The target is nodulation protein L from Lactobacillus, and the sequence used here may be just one domain of it.

Target sequence: MDELEKMSSGDFYRLTAPEVEHYQEAGIIWNDEFRQGNNLDRPAQLLRLNMHLSALGDQASFGTSFSCLNGPNIYIGHHFLAAGGLTIEDAGEVHIGDNVVVEAGAVVAQDLHANGVFAGIPAGKSLIWPMIADKCQLVV

Starting design, an 84-residue minibinder: GPELLSDISDEQLDELIEKGKENPENKKEIYKEQIAKWMLSAMETPGDEDEFFADLASFMQYLDESDSEERKEIKDVLEDILFN

The two are predicted to dock like this:
């Protein structure tokens, strides 16, 4: 198992390995370029994300601010919605299912199962089904 | 009320927007009340939690992709219900 494979699987790995250093430098460069790019042009933003992430499903929305550690360790399904300010810490693989909504400012550091709303640092599934009903009842 | 949030028509959204324009000082409260009623209706319809969240994600995406500032504002109010 080479050092990149160890890193992606979450095993211990050698930080000074040339392949790890090159990979991490590429991630830093990409994030800097992405942050400076035009993120108000939604189709262009999604194209850049699709080219960098290992999977990105249809009808995704990231808002105007996004960062990751690497990028190629990220797999996102369909209808993903981030309310802005999203960070994905993808030292290992991060798999996000279909129909996931993430609160503004969340930091994702683990897999997010499909069909859920996630919040916090690190992002975890909110117990929001009863909370949504309660919140809606208070308003009406 | 709707069985799915995605069943909410453009006409219903436009009616909500018009109600907001008729009372701009209370617009966000008007949006919040109507959105809450729609969400409760969708949550009461037979189905499971997964179907509700899939529908919610689709509806929020529909609002997010709109050219209408008012529809994006409706999305913002929906997010406020979810996260605050």
């Amino acid at each position: 198992m080479d050092e990149l494979e160890k890193m992606s699987s979450g095993d211990f790995y050698r930080l000074t390995a040339p392949e790890v250093e090159h990979y991490q430098e590429a991630g830093i460069i990409w994030n800097d370029e992405f942050r400076q790019g035009n993120n108000l042009d939604r189709p262009a933003q999604l194209l850049r994300l699709n080219m960098h992430l290992s999977a990105l499903g249809d009808q995704a929305s990231f808002g105007t601010s996004f960062s990751c550690l690497n990028g190629p360790n990220i797999y996102i399904g369909h209808h993903f919605l981030a309310a802005g300010g999203l960070t994905i810490e993808d030292a290992g693989e991060v798999h996000i299912g279909d129909n996931v909504v993430v609160e503004a400012g969340a930091v994702v550091a683990q897999d997010l199962h499909a069909n859920g709303v996630f919040a916090g640092i690190p992002a975890g599934k909110s117990l929001i089904w009863p909370m949504i009903a309660d919140k809606c009842q208070l308003v009406v | 009320g709707p069985e799915l949030l995605s069943d909410i028509s453009d006409e219903q959204l436009d009616e909500l927007i018009e109600k907001g324009k008729e009372n701009p000082e209370n617009k966000k409260e008007i949006y919040k009340e109507q959105i809450a009623k729609w969400m409760l209706s969708a949550m009461e319809t037979p189905g499971d939690e997964d179907e509700f969240f899939a529908d919610l994600a689709s509806f929020m995406q529909y609002l997010d992709e709109s050219d209408s500032e008012e529809r994006k504002e409706i999305k913002d109010v929906l997010e406020d219900i979810l996260f605050n």

The site spans the target's strands and loops, including Leu81, Val101 and Val117, and a helical stretch from Trp129 to Val139. At the start, binder helix 2 lies along that stretch, helix 3 runs from target Trp129 across the strands to Arg42, and the end of helix 4 meets target Glu103, Val117 and Ile132. All structures here are predicted, and every outcome is computed from their interfaces rather than measured.

Q: What does p.Glu33Lys/p.Lys75Phe, in binder helices 2 and 4, do to the starting design?

A: The pair is predicted to be beneficial, and both edits are carried forward. Glu33 only grazes target Val139 and Val140, whereas Lys33 rests against Val139. Lys75 has no steady partner, whereas Phe75 lies on target Ala83. Covering nonpolar surface may explain the gain, but neither edit can be credited alone.

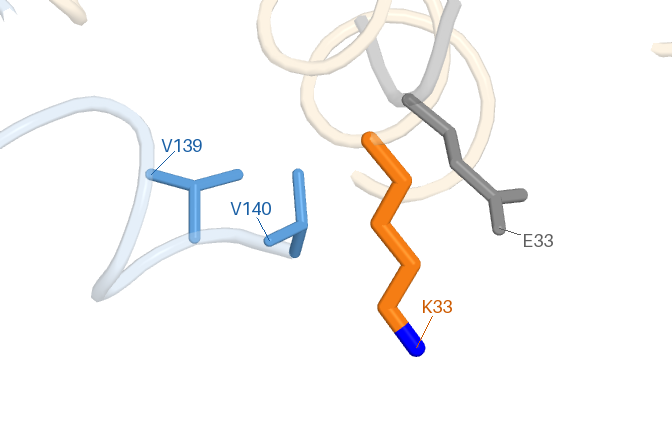
Close-up of p.Glu33Lys, with the old side chain gray, the new one orange, and target Val139 and Val140 blue. The close-ups each come from a single predicted structure, whose polar contacts are dashed; the text counts only contacts that most of the models share.

Q: How does p.Glu79Pro, in helix 4, compare with the best design so far?

A: It is strongly disfavored by the calculation. Glu79 hydrogen-bonds to the backbone of target Ala104, while the proline variant cannot be placed reliably. Proline cannot make that side-chain bond and tends to disrupt helices, so either effect could be responsible.

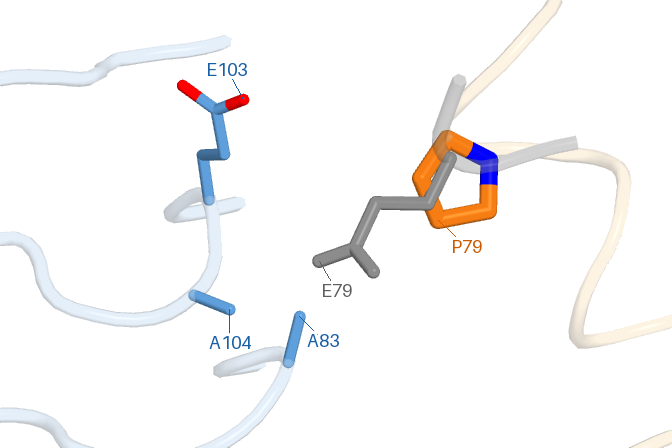
The p.Glu79Pro edit beside target Ala83, Glu103 and Ala104.

Q: What follows from p.Lys32Met/p.Ala54Leu, in helices 2 and 3?

A: This variant is far less likely to bind, by the model. Beforehand, Lys32 just brushes target Val139 and Ala54 sits against target His79; afterward, no dependable binding arrangement emerges. Leucine may be too bulky for alanine's place, though the edits are not tested separately.

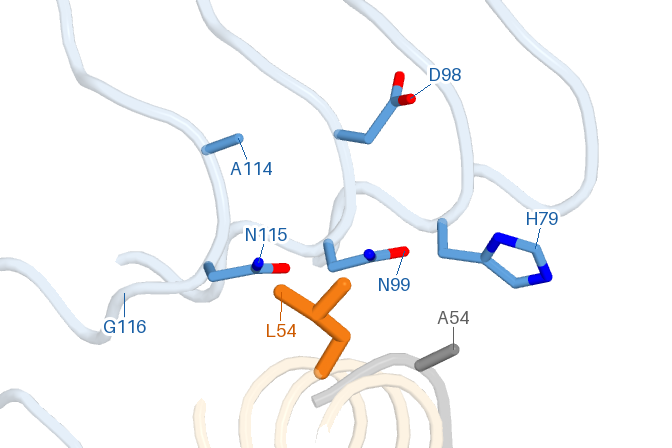
The p.Ala54Leu edit, overlaid on the earlier pose, near target His79, Asn99 and Asn115.

Q: And p.Met60Arg, in helix 3?

A: It is predicted to be severely deleterious. Met60 lies on target Leu81 and Val101, and with arginine the binder's placement becomes uncertain. The likely cost is burying a charge against hydrophobic side chains that cannot compensate for it.

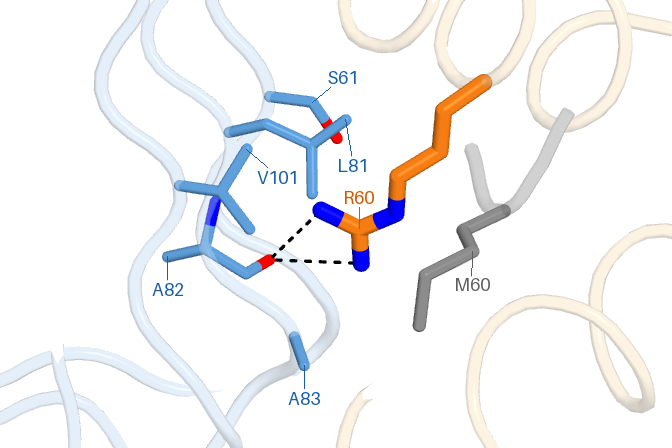
The p.Met60Arg edit with target Leu81, Ala83 and Val101.

Q: Does p.Met43His, in helix 2, make a difference?

A: It is predicted to be neutral, so methionine stays. Met43 touches target Trp129, Ile132 and Ala133. Histidine keeps only Trp129 but adds a hydrogen bond to it, which may offset the lost packing.

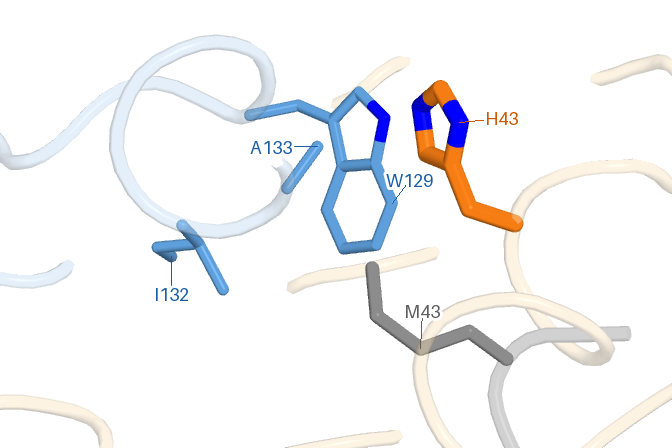
The p.Met43His edit against target Trp129, Ile132 and Ala133.

Q: What happens with p.Phe53Asn, in helix 3?

A: The modelled interface deteriorates sharply. Phe53 spans target Asn115, Gly116, Val117 and Ile132, linking the strand region to the helix, and the asparagine variant finds no convincing fit. A small polar amide probably cannot replace the ring's broad nonpolar surface.

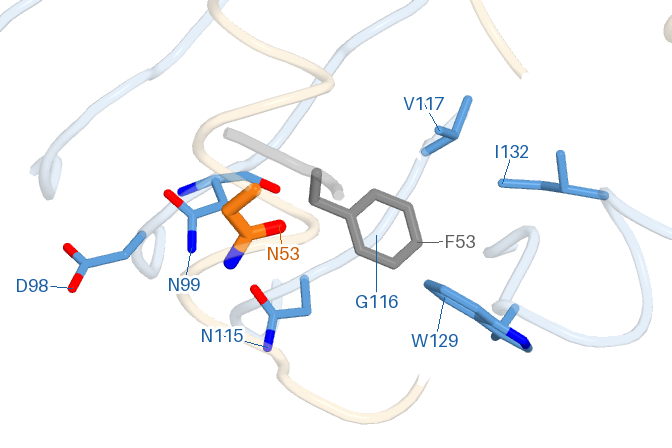
The p.Phe53Asn edit, overlaid on the earlier pose, among target Asn115, Gly116, Val117 and Ile132.

Q: How does p.Glu65Tyr fare, farther along that helix?

A: It is about as likely to bind, by the model, and is not kept. Glu65 forms a salt bridge with target Arg42. Tyrosine instead leans on target Arg42 and Gln59 and hydrogen-bonds to the backbone of Ala60. With other contacts shifting too, gains and losses seem to cancel.

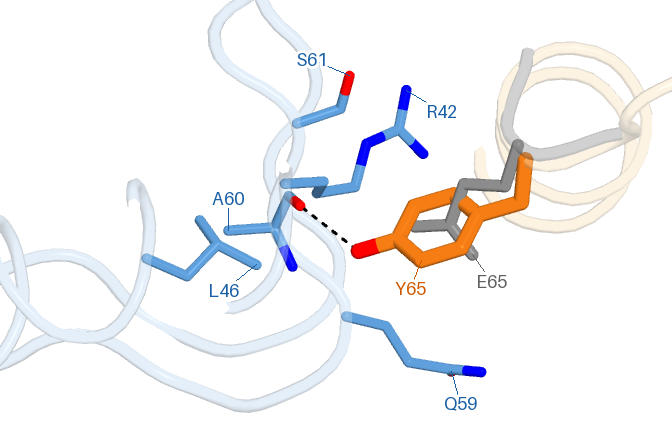
The p.Glu65Tyr edit near target Arg42, Gln59 and Ala60, with the old binder overlaid on the new pose.

Q: What about its neighbor, with p.Asp64Phe?

A: The modelled interface improves greatly, and this becomes the best design so far. Asp64 makes a salt bridge with target Arg42; phenylalanine gives that up and spreads over target Ser61, Gly63, Leu81 and Ala83. The small residues there plausibly leave room for a ring beside Leu81, and covering this patch appears to be worth more than the charge pair.

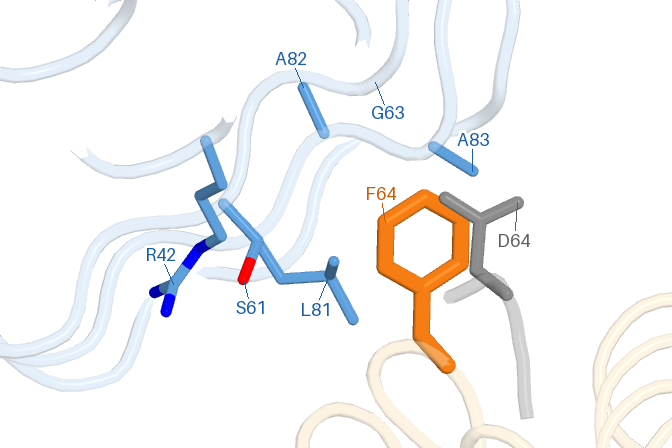
The p.Asp64Phe edit with target Arg42, Ser61, Gly63, Leu81 and Ala83.

Q: What does p.Leu82Ile do, near the end of helix 4?

A: The calculation favors neither version, and leucine remains. Leu82 nestles against target Leu127 and Ile132, and its backbone hydrogen-bonds to target Lys135. Isoleucine only skims target Val117, Leu127 and Lys135, which suggests that the exact packing here has some latitude.

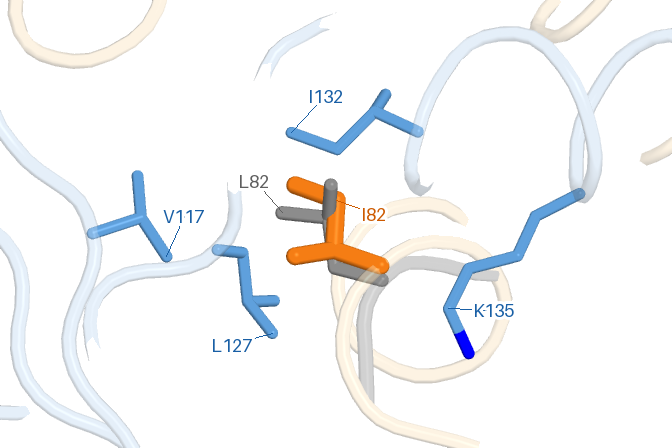
The p.Leu82Ile edit among target Val117, Leu127, Ile132 and Lys135.

Q: And p.Phe83Asn, next along the chain?

A: The variant is much less likely to bind, by the model. Phe83 covers target Glu103, Val117, Ala119 and Leu127, while asparagine yields no trustworthy complex. This mostly hydrophobic strand surface probably needs a large nonpolar partner.

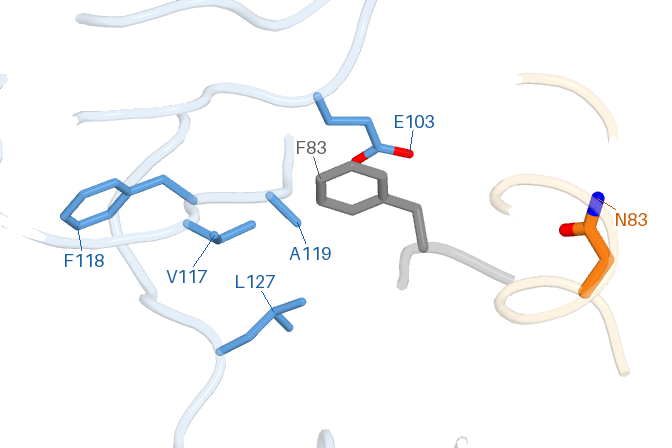
The p.Phe83Asn edit, overlaid on the earlier pose, with target Glu103, Val117, Ala119 and Leu127.

Q: What comes of p.Ala36Met/p.Ile81Glu, in helices 2 and 4?

A: The pair is predicted to be highly deleterious. Met36 keeps alanine's partners, target Cys136 and Val139. Ile81 hardly reaches target Lys135 and Cys136, while Glu81 makes a backbone hydrogen bond to Lys135 as binder Leu82 loses its own. Binder Leu40 also leaves target Ala133. Crowding by methionine is possible, but these modest shifts do not clearly explain so large a loss or single out either edit.

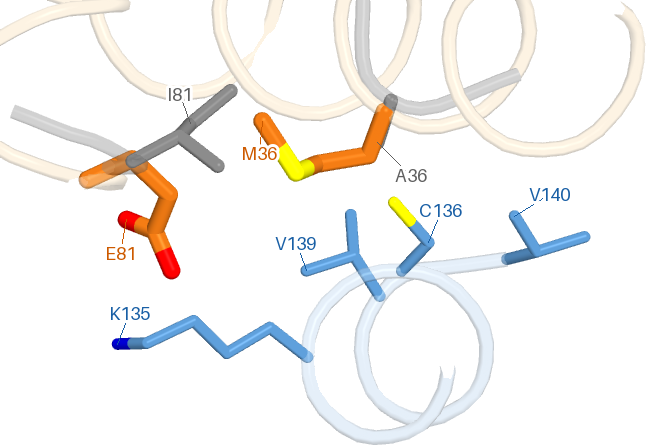
The p.Ala36Met/p.Ile81Glu edits beside target Lys135, Cys136 and Val139.

Q: How does p.Phe64Trp, in helix 3, turn out?

A: It is disfavored by the calculation, so Phe64 stays. Tryptophan retains target Leu81 and Ala83 but loses Ser61 and Gly63. The larger ring presumably fits this patch less closely.

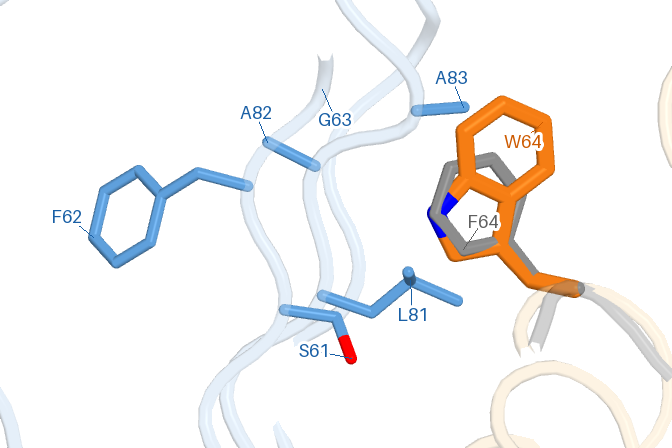
The p.Phe64Trp edit over target Ser61, Gly63, Leu81 and Ala83.

Q: What is the effect of p.Phe52Ala, earlier in that helix?

A: It is predicted to be deleterious. Both side chains touch target Trp129, but a methyl group offers much less surface than an aromatic ring. New contacts elsewhere, including binder Phe53 with that tryptophan, apparently do not make up the difference.

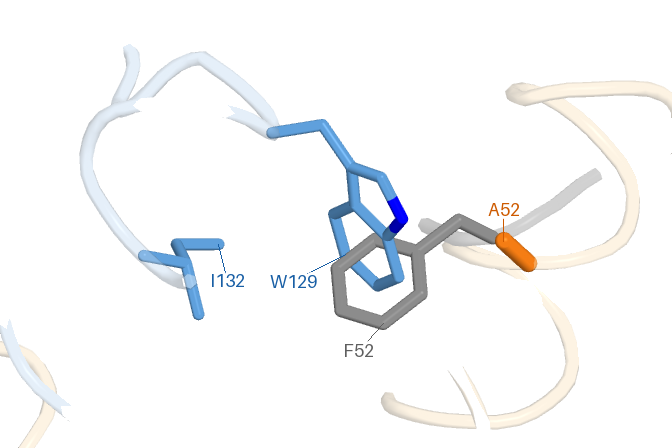
The p.Phe52Ala edit beside target Trp129 and Ile132.

Q: Where does p.Gln61Ile, also in helix 3, lead?

A: It is favored by the calculation and joins the best design so far. Gln61 hydrogen-bonds to target Ser61 and the backbone of target Gln59. Isoleucine trades these bonds for packing against target His79 and Leu81, and binder Met60 gains contact with Leu81 too. The edit probably extends the hydrophobic cluster around binder Phe64.

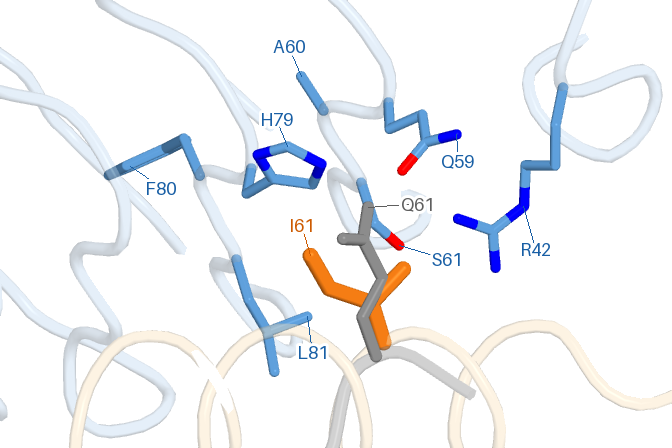
The p.Gln61Ile edit with target Gln59, Ser61, His79 and Leu81.

Q: What does the model make of p.Phe52Ile?

A: The modelled interface deteriorates badly. Isoleucine still meets target Trp129, but binder Glu49, Asp50 and Phe53 lose target Trp129, Asn115 and Val117, respectively. Together with the alanine result, this suggests that the position needs phenylalanine's flat shape as well as its hydrophobicity.

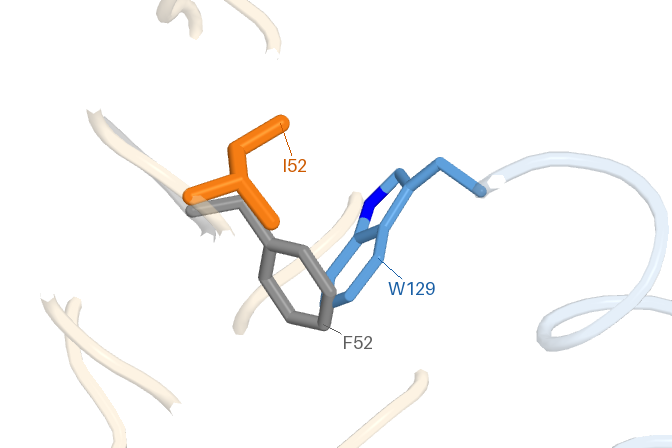
The p.Phe52Ile edit at target Trp129, with the old binder overlaid on the new pose.

Q: How about p.Met43Phe, in helix 2?

A: It is less likely to bind, by the model. Phenylalanine touches target Trp129, Ile132 and Ala133 just as methionine does, so the local contacts do not explain it. The rigid ring may shift the binder, whose Leu82 loses target Ile132 and Lys135 while its Glu79 nears the like-charged target Glu103.

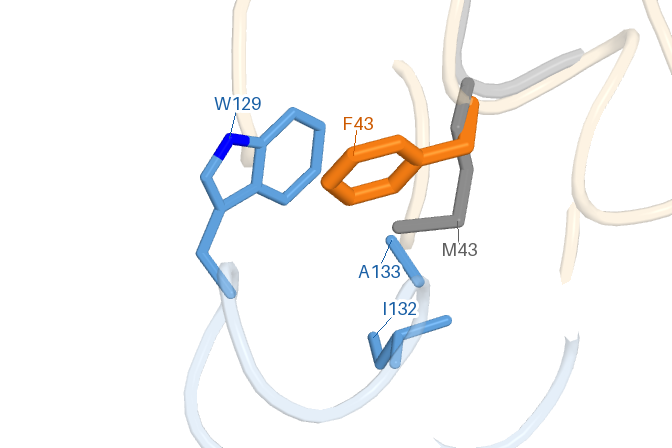
The p.Met43Phe edit against target Trp129, Ile132 and Ala133.

Q: What does p.Ile61Trp bring to helix 3?

A: It is predicted to be deleterious. Tryptophan leaves target His79 and Leu81 to lie against target Gln59 and hydrogen-bond to its backbone, and binder Met60 loses Leu81. As with glutamine here, bonding to that loop seems less valuable than compact nonpolar packing.

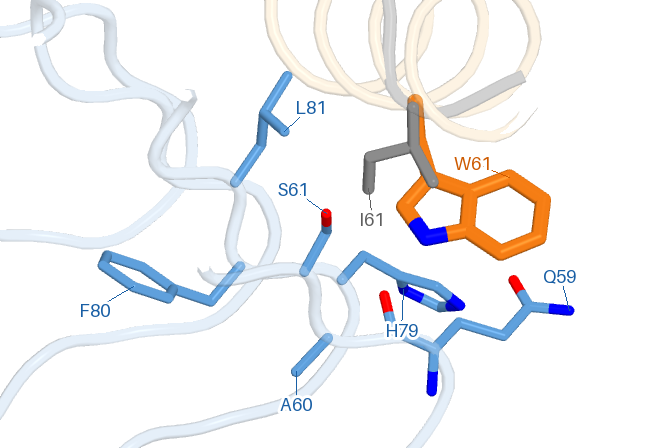
The p.Ile61Trp edit near target Gln59, His79 and Leu81.

Q: And p.Leu82Lys, in helix 4?

A: It is heavily disfavored by the calculation. Lysine forms a salt bridge with target Glu103 and touches Ser126, but abandons target Leu127, Ile132 and Lys135. Binder Leu40 and Met43 also lose some contact with the target helix. Since isoleucine is tolerated, the trouble is probably the charge, which may draw this end of the binder out of place.

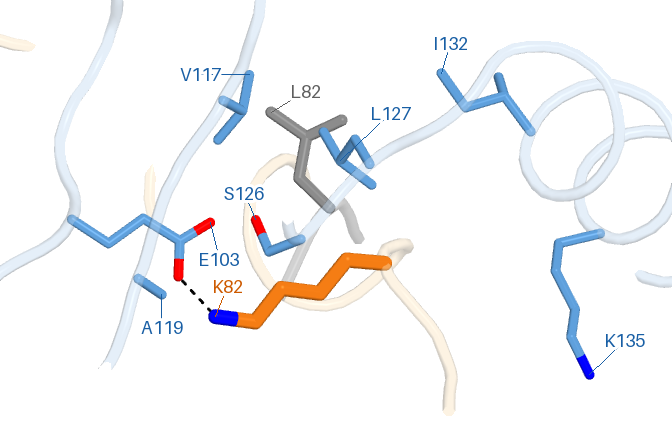
The p.Leu82Lys edit among target Glu103, Ser126, Leu127 and Ile132.

Q: What results from p.Ile81Met/p.Phe83Ile, both in helix 4?

A: The modelled interface deteriorates. Met81 adds a backbone hydrogen bond to target Lys135, which Ile81 only grazes. Ile83 keeps target Glu103 but loses phenylalanine's contacts with Val117, Ala119 and Leu127. That loss is a plausible cause, in line with the asparagine result, although this variant isolates neither edit.

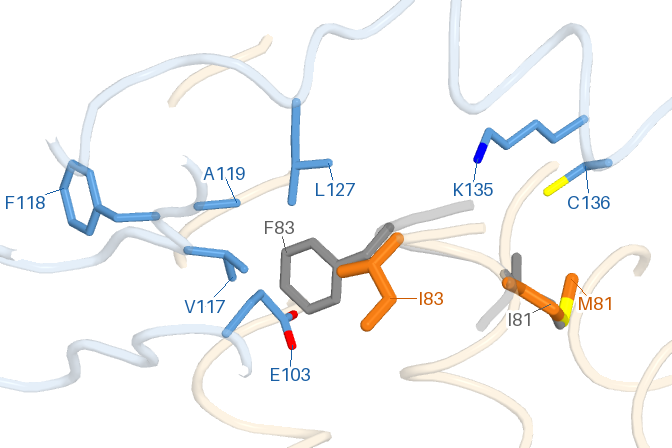
The p.Ile81Met/p.Phe83Ile edits with target Glu103, Val117, Ala119, Leu127 and Lys135.

The best design overall carries p.Glu33Lys/p.Gln61Ile/p.Asp64Phe/p.Lys75Phe. Its interface is confidently predicted, and by the model it is far more likely to bind than the starting design.

Final sequence: GPELLSDISDEQLDELIEKGKENPENKKEIYKKQIAKWMLSAMETPGDEDEFFADLASFMIYLFESDSEERKEIFDVLEDILFN

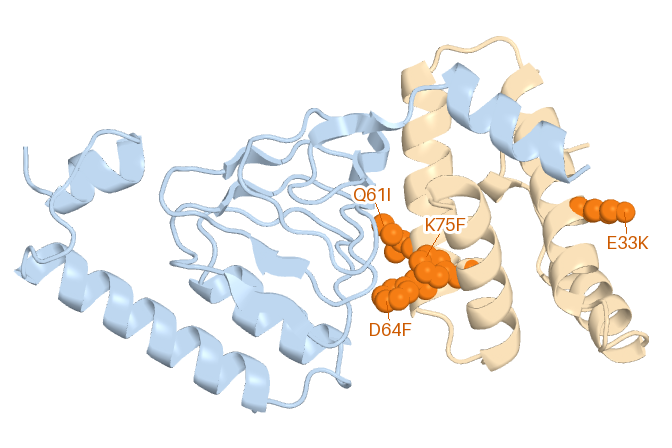
The whole final complex, with the target pale blue, the binder pale orange and the side chains that differ from the start as orange spheres.

Against this target, the predictions favor nonpolar side chains of well-matched shape. The patch around target Leu81 and Ala83 is best served by binder Met60, a compact Ile61 and a Phe64 ring. Binder Phe75 joins them, though its predicted benefit is seen only together with Lys33. The calculation also prefers phenylalanine at binder positions 52, 53 and 83, facing target Trp129, Ile132 and the strand surface around Val117, and an aliphatic residue at position 82. Along the target helix, binder Ala36, Met39, Leu40 and Met43 supply the packing, with histidine tolerated at 43. Among the binder's polar contacts, Glu65 can give way to tyrosine, whereas Glu79 should not become proline.

The predictions argue against positive charge at binder positions 60 and 82, smaller or polar replacements for the rings at 52, 53 and 83, and extra bulk such as phenylalanine at 43 or tryptophan at 61 and 64. They favor keeping close hydrophobic packing over trading it for a new hydrogen bond or salt bridge.